Designing a Minibinder for a Heptose Bisphosphate Phosphatase

The target is D,D-heptose 1,7-bisphosphate phosphatase from Spirochaetaceae, possibly a single domain of it: MNRALFLDRDGIIIKDVSYPHKIEDLIINNEIIPYLKHFLELGFKLIIVTNQAGISKGKFTMDQYKEFQKELINRLSFLGVYITDTYFCPYHKDGVVEPFNVDSYDRKPKPGMFLKAAKDHNIDISRSFMIGDKFSDIIELESLKCYILESEYNRGEPGTYTTVDDIFWEINSEL

The starting design is a 70-residue minibinder: QPRPRYMTVSEFVEFAIARLKAGGSGSPFRFSSSADDDERDDIREMIKRYLEKNGDGSEDSAELLRLLNQ

A model of the two together, with the target as the first chain:
Amino acid sequence: MNRALFLDRDGIIIKDVSYPHKIEDLIINNEIIPYLKHFLELGFKLIIVTNQAGISKGKFTMDQYKEFQKELINRLSFLGVYITDTYFCPYHKDGVVEPFNVDSYDRKPKPGMFLKAAKDHNIDISRSFMIGDKFSDIIELESLKCYILESEYNRGEPGTYTTVDDIFWEINSEL
Amino acid sequence: QPRPRYMTVSEFVEFAIARLKAGGSGSPFRFSSSADDDERDDIREMIKRYLEKNGDGSEDSAELLRLLNQ
């Protein structure tokens, strides 16, 4: 079975702005790039797993999301970072855009997207890691080790990491 | 050596309960804006699902649920 590094997009791979959807909003966090390349060398699958409730809330469209994501994947590939797959949840129960204004098992912290990724890519969740910047990135899969980067969403609460360097130092100690 | 700092839902709930017992001035579940309402709801529902499945009915678990409903 494969090992995966599951990655939130906003605040982890790119700078977090409110509802990023325009190409000028796409700012890669360069500090993570060497770590992602190293994990590819270790044989990890890199998988993006992201809530995109902006679609359900009418902040941007599915097409705008797809154009943005396509550009991100291209830029990462140019930097030597090859993403195996992307999973996203456009749904939210409080949305205003049909048919996306429903609750979904795919919305983090629920495990739907992770279970699908594990099936699609033959992933051993217990040997895999998740990196995010929200406590909702602690996934409802007890075998998945989740690491939370300090952000405005968690206000630097204890149990979070100040830098990606610290996260990857800890993950490497688990290997 | 520092202890591992990764979290599962069970560890997050235990951390939240331990923080309540220590009498901390800030709650890990308080967020500063309406943009945080979705995050707060996601976390509240996560903890509720966990406790409904795995809870022991303790006073600490009940207090955590009460605070999350404020």

All structures and binding effects here are predictions from computer-built interfaces, not measurements.

The binder's M7 pairs backbone to backbone with target strand residue C146, while T8, V9 and S10 hydrogen-bond to target E142. In the binder's first helix, F12 rests on target F135 and I138, F15 lies against target P158, and R19 pairs with target E157. Its second helix sets D38, D41 and D42 against the target's basic K57, K93 and R107, with I43 and M46 supplying nonpolar contact.

Each variant is built on, and compared with, the working design: the best so far.

1. R5Q+F12H+D38L. R5 grazes the target, F12 covers target F135 and I138, and D38 forms a salt bridge with target K57. Swap these in and the binder is predicted to end up far weaker. No reliable pose emerges, so the new contacts are unknown. A polar ring on a nonpolar patch and the loss of a charge pair are both plausible causes.

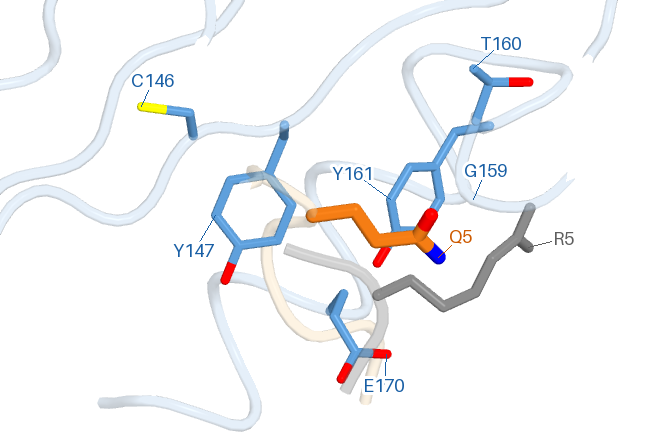
R5Q near target G159, Y161 and E170, laid onto the earlier pose, with the old side chain gray, the new one orange and target residues blue. These views use one predicted model apiece and draw its polar contacts as dashes; the description keeps to bonds found in a majority of the models.

2. T8N+D36L+M46I. T8 hydrogen-bonds to target E142, D36 brushes target Y153, and M46 lies on target P109 and E140. Predicted affinity shows a steep decline from the working design. L36 settles against Y153, but N8 and the binder's V9 lose their hydrogen bonds to E142, and I46 no longer reaches E140. Loosening the hold on this acidic loop may outweigh the added packing.

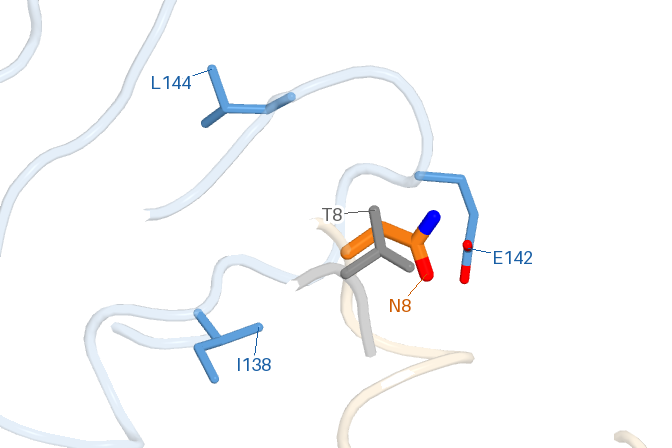
T8N beside target I138, E142 and L144.

3. R5K+Y6L+M46Y. R5 and Y6 only skim the target, whereas M46 contacts target P109 and E140. This variant is predicted to be affinity-lowering. L6 meets target K145 and Y147, and Y46 adds a hydrogen bond to the backbone of target I138. However, the binder's T8 and V9 give up some contact with target E142, which may offset those gains.

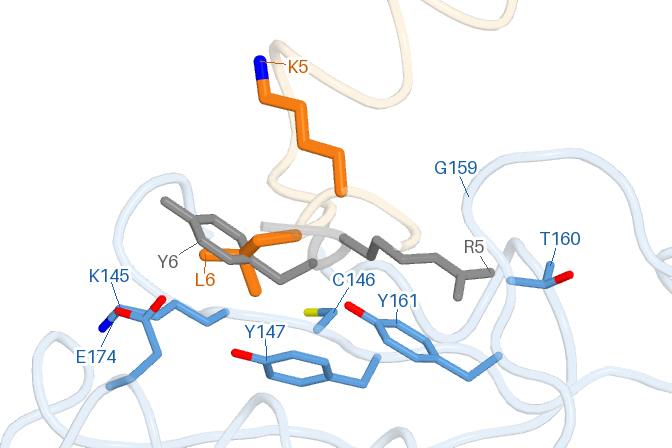
Y6L and R5K near target K145, Y147 and Y161.

4. M7F+V9K+M46V. M7 pairs with the backbone of target C146, V9 touches target E140 and bonds to E142, and M46 rests on target P109 and E140. Once these mutations are in, expected affinity is much lower. F7 adds packing on target I138 and G159. K9 loses the backbone bond and forms no salt bridge despite its acidic neighbors. V46 keeps the old partners, while the binder's R49 stops packing on target K110. These modest shifts do not fully explain the drop.

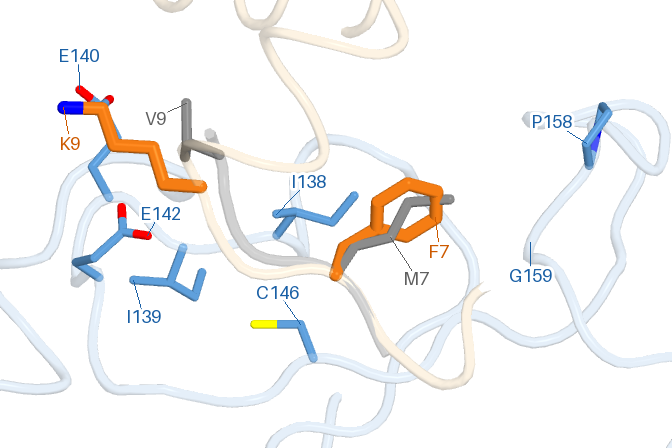
M7F and V9K among target I138, E140, E142 and C146.

5. P4A+S27G+F31W. P4 and F31 lie at the fringe of the interface, and S27 has no stable contact. The binder is predicted to engage the target about as before. W31 reaches target F135 and E157, while A4 and G27 stay clear. Extra contact need not bring a net gain.

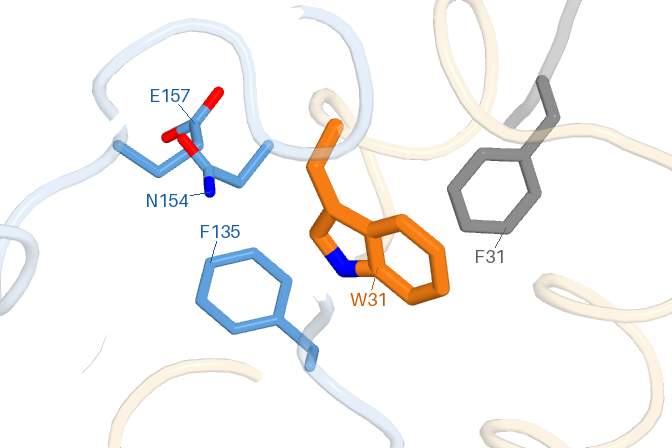
F31W near target F135, N154 and E157, with the old binder laid onto the new pose.

6. M7R+F31K+I47L. M7 holds the backbone of target C146, F31 grazes target Y153 and R155, and I47 is off the interface. With these swaps, modelled binding roughly matches the working design. R7 keeps the backbone pairing, hydrogen-bonds to target Y147 and forms salt bridges with target E170 and E174. K31 and L47 make no lasting contact. Exposed salt bridges may earn little, since water already satisfies such charges.

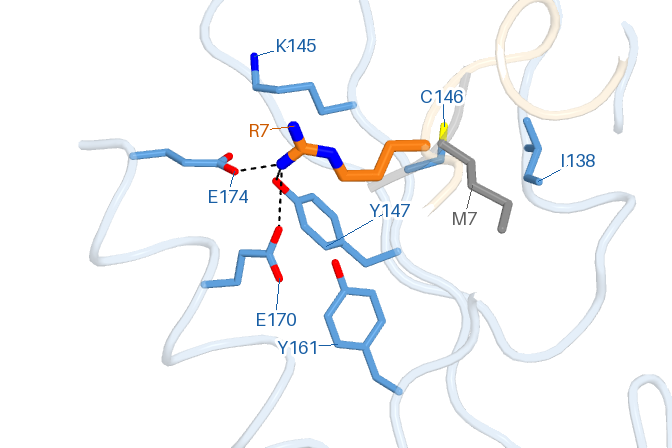
M7R near target C146, Y147, E170 and E174.

7. P4R+M7H+D38E. P4 brushes target E170, M7 offers only its backbone to target C146, and D38 pairs with target K57 but sits near the like-charged target D94. Predicted affinity improves, and this becomes the working design. R4 makes a backbone bond to target G159. H7 keeps the strand pairing, packs along target K145 to Y147 and hydrogen-bonds to target Y161. The longer E38 reaches both K57 and target R107 without crowding D94. Any of these could contribute.

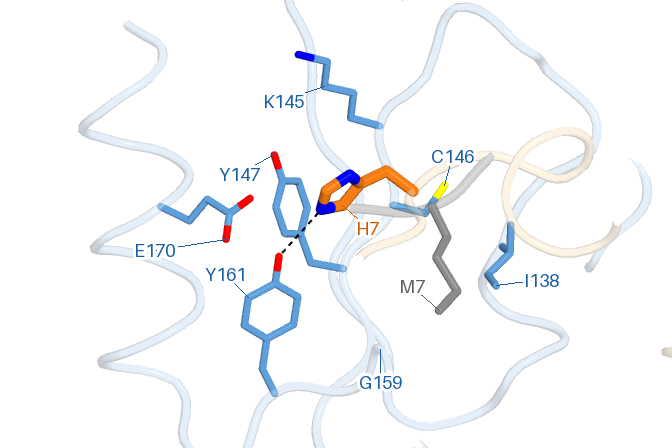
M7H beside target K145, C146, Y147 and Y161.

8. E11D+A35M+G55P. None of the original residues touches the target consistently. The variant is predicted to be affinity-preserving. M35 just reaches target Y153, while D11 and P55 remain unengaged, so these positions probably matter little to the interface.

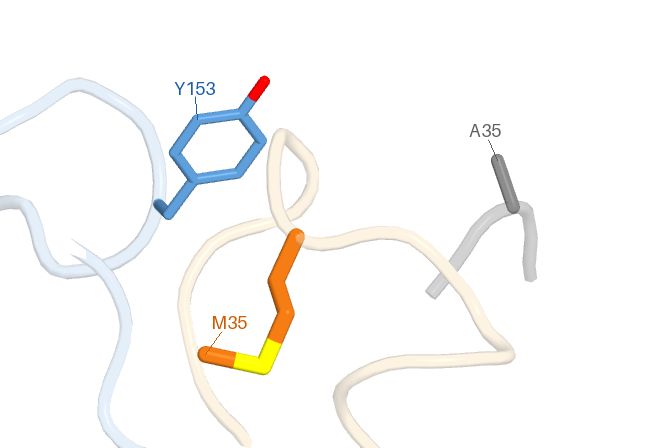
A35M near target Y153, with the old binder laid onto the new pose.

9. R30K+F31N+S32T. R30 lies on target R155 and E157, bonding to the latter through its backbone, while F31 and S32 make glancing contact. With these in the sequence, expected affinity is essentially unchanged. K30 only skims R155, and N31 and T32 fall away from the target. This binder loop appears to contribute little in its present arrangement.

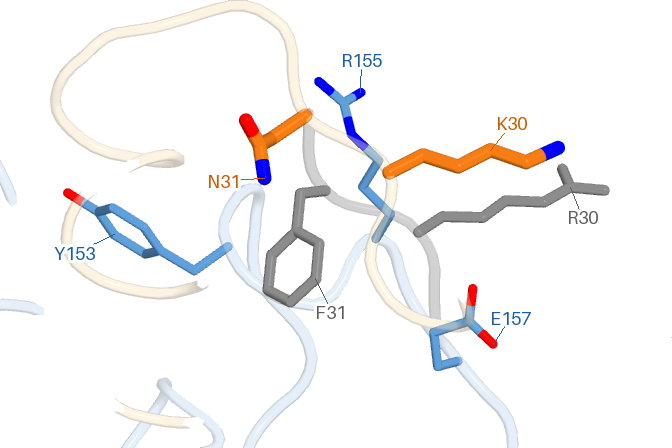
R30K and F31N near target Y153, R155 and E157.

10. F29V+S32L+S34G. F29 rests on target F135, S32 grazes target E152 and R155, and S34 has no regular partner. The binder is now predicted to bind more readily, and this becomes the working design. The new residues themselves make little or no contact. Instead, the binder's F31 moves onto target F135 and E157, and its V9 gains target I138. The benefit seems indirect, perhaps from a loop rearrangement that the flexible glycine permits.

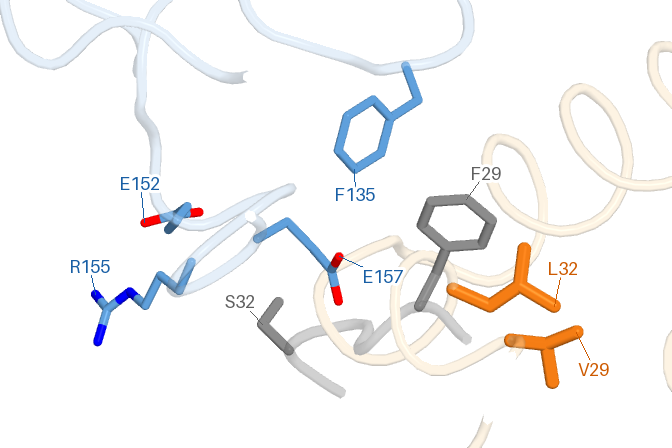
F29V and S32L near target F135, E152, R155 and E157.

11. R5H+V9P+S10R. R5 now lies on target G159 and Y161 and bonds to the backbone of target T160, while V9 and S10 hydrogen-bond to target E142. These swaps give a weaker binder in the model. H5 bonds to G159 instead. P9 packs more widely, but proline has no backbone NH to donate, and R10 keeps only the backbone bond. The thinner bonding to E142 is a likely cost.

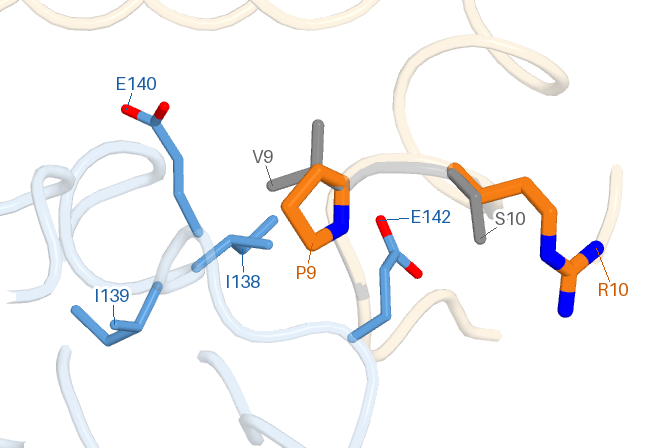
V9P and S10R beside target I138, I139, E140 and E142.

12. F31L+E38K+D42H. F31 covers target F135 and E157, while E38 and D42 form salt bridges with target K57 and R107, respectively. Computed affinity declines sharply. L31 and H42 scarcely reach the target, K38 brings positive charge up to K57, and the binder's D41 loses its pairing with target K93. Removing acids from a helix that faces basic residues probably explains much of the loss.

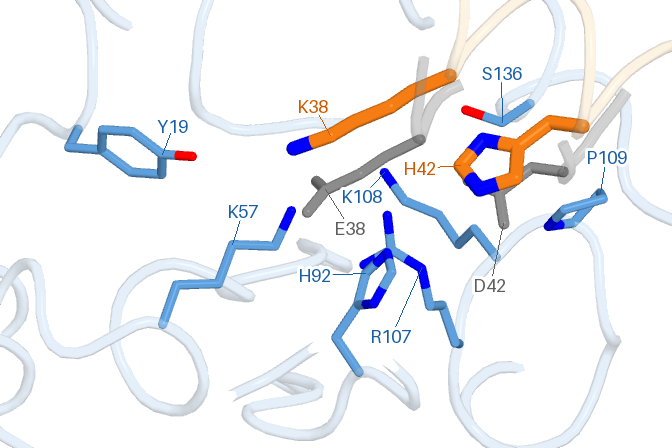
E38K and D42H facing target K57, H92, R107 and P109.

13. Y6H+S10F+E39A. Y6 now spans target F135, I138, P158 and G159. S10 bonds to target E142, and E39 lies on target K134 and bonds to the F135 backbone. The prediction marks this variant as strongly affinity-lowering. H6 retains a bond to the P158 backbone but leaves F135 and I138. F10 and A39 lose their hydrogen bonds, and the binder's T8 also releases E142. Both nonpolar cover and polar anchoring appear to suffer.

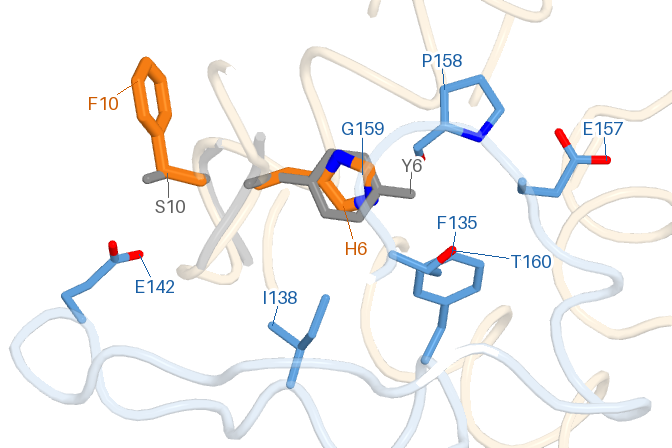
Y6H and S10F near target F135, I138, E142 and P158.

14. F15Y+R19M+D42T. F15 rests on target P158, while R19 and D42 pair with target E157 and R107, respectively. Once these are introduced, predicted affinity is lower. Y15 hydrogen-bonds to E157, M19 leaves the interface, and T42 keeps only target P109. The binder's R30 and D41 also lose salt bridges, and the new hydrogen bonding probably cannot make up for the missing charge pairs.

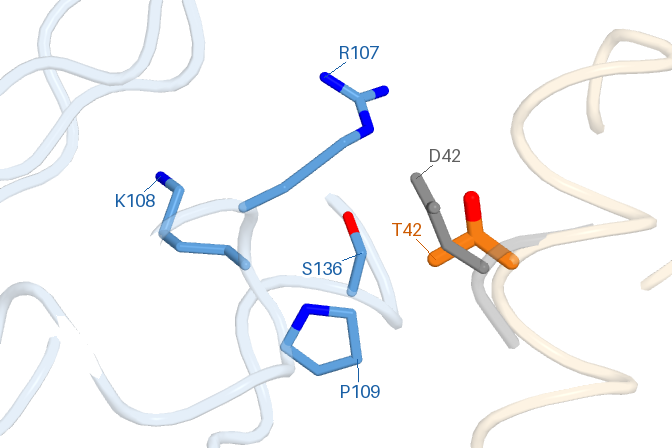
D42T near target R107, K108, P109 and S136.

15. H7M+R30S+F31K. H7 lines target K145 to Y147 and bonds to target Y161, R30 pairs with target E157, and F31 sits on target F135 and E157. The binder is expected to engage the target less readily. M7 keeps the backbone pairing and touches target I138 but loses the histidine's side-chain contacts. S30 and K31 largely disengage, although the binder's L32 reaches F135. Lysine at 31 was tolerated in variant 6, so either the rearranged loop now depends on F31 or the other mutations carry the cost.

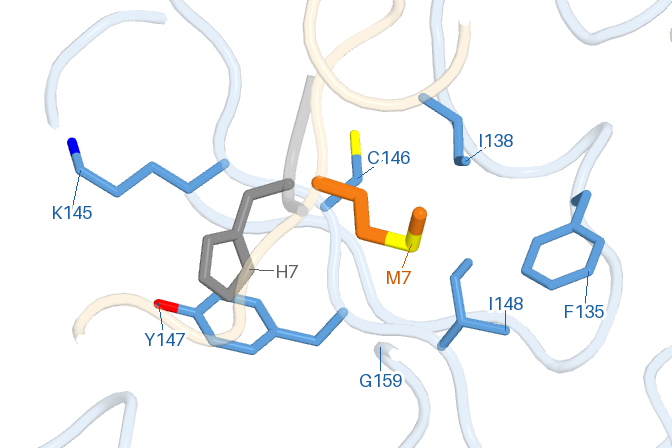
H7M beside target I138, K145, C146 and Y147.

The best design is variant 10, which carries P4R+M7H+D38E and F29V+S32L+S34G and is predicted, with a confident interface, to bind far better than the start: QPRRRYHTVSEFVEFAIARLKAGGSGSPVRFLSGADDEERDDIREMIKRYLEKNGDGSEDSAELLRLLNQ

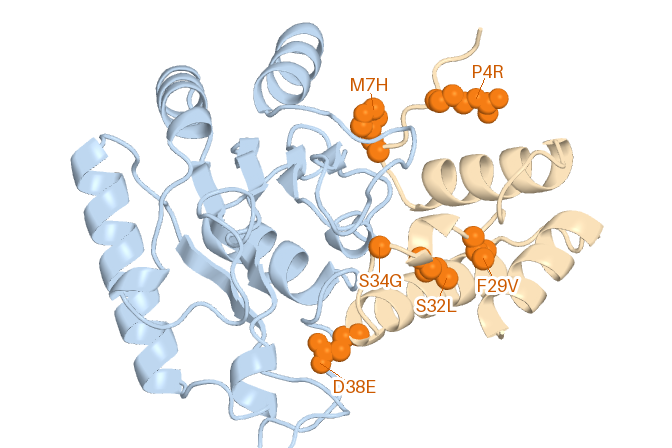
The final complex, with the target pale blue, the binder pale orange and side chains that differ from the start as orange spheres.

What does this target want? Because mutations came in groups, each preference is an inference. The predictions favor backbone pairing with target C146, with histidine at binder position 7 adding contact to target Y147 and Y161. They favor small hydrogen-bonding residues at binder 8 and 10, and a free backbone NH at 9, to hold target E142. Around target F135, I138 and P158, they favor the binder's aromatic Y6, F12, F15 and F31, with I43 alongside and M46 on target P109.

Charges should be complementary: binder acids at 38, 41 and 42 facing target K57, K93 and R107, and binder arginines at 19 and 49 facing target E157 and E140. The predictions argue against neutralizing or reversing those acids, placing proline at 9 or bulk at 10, and trading an established anchor for extra contact at the edge.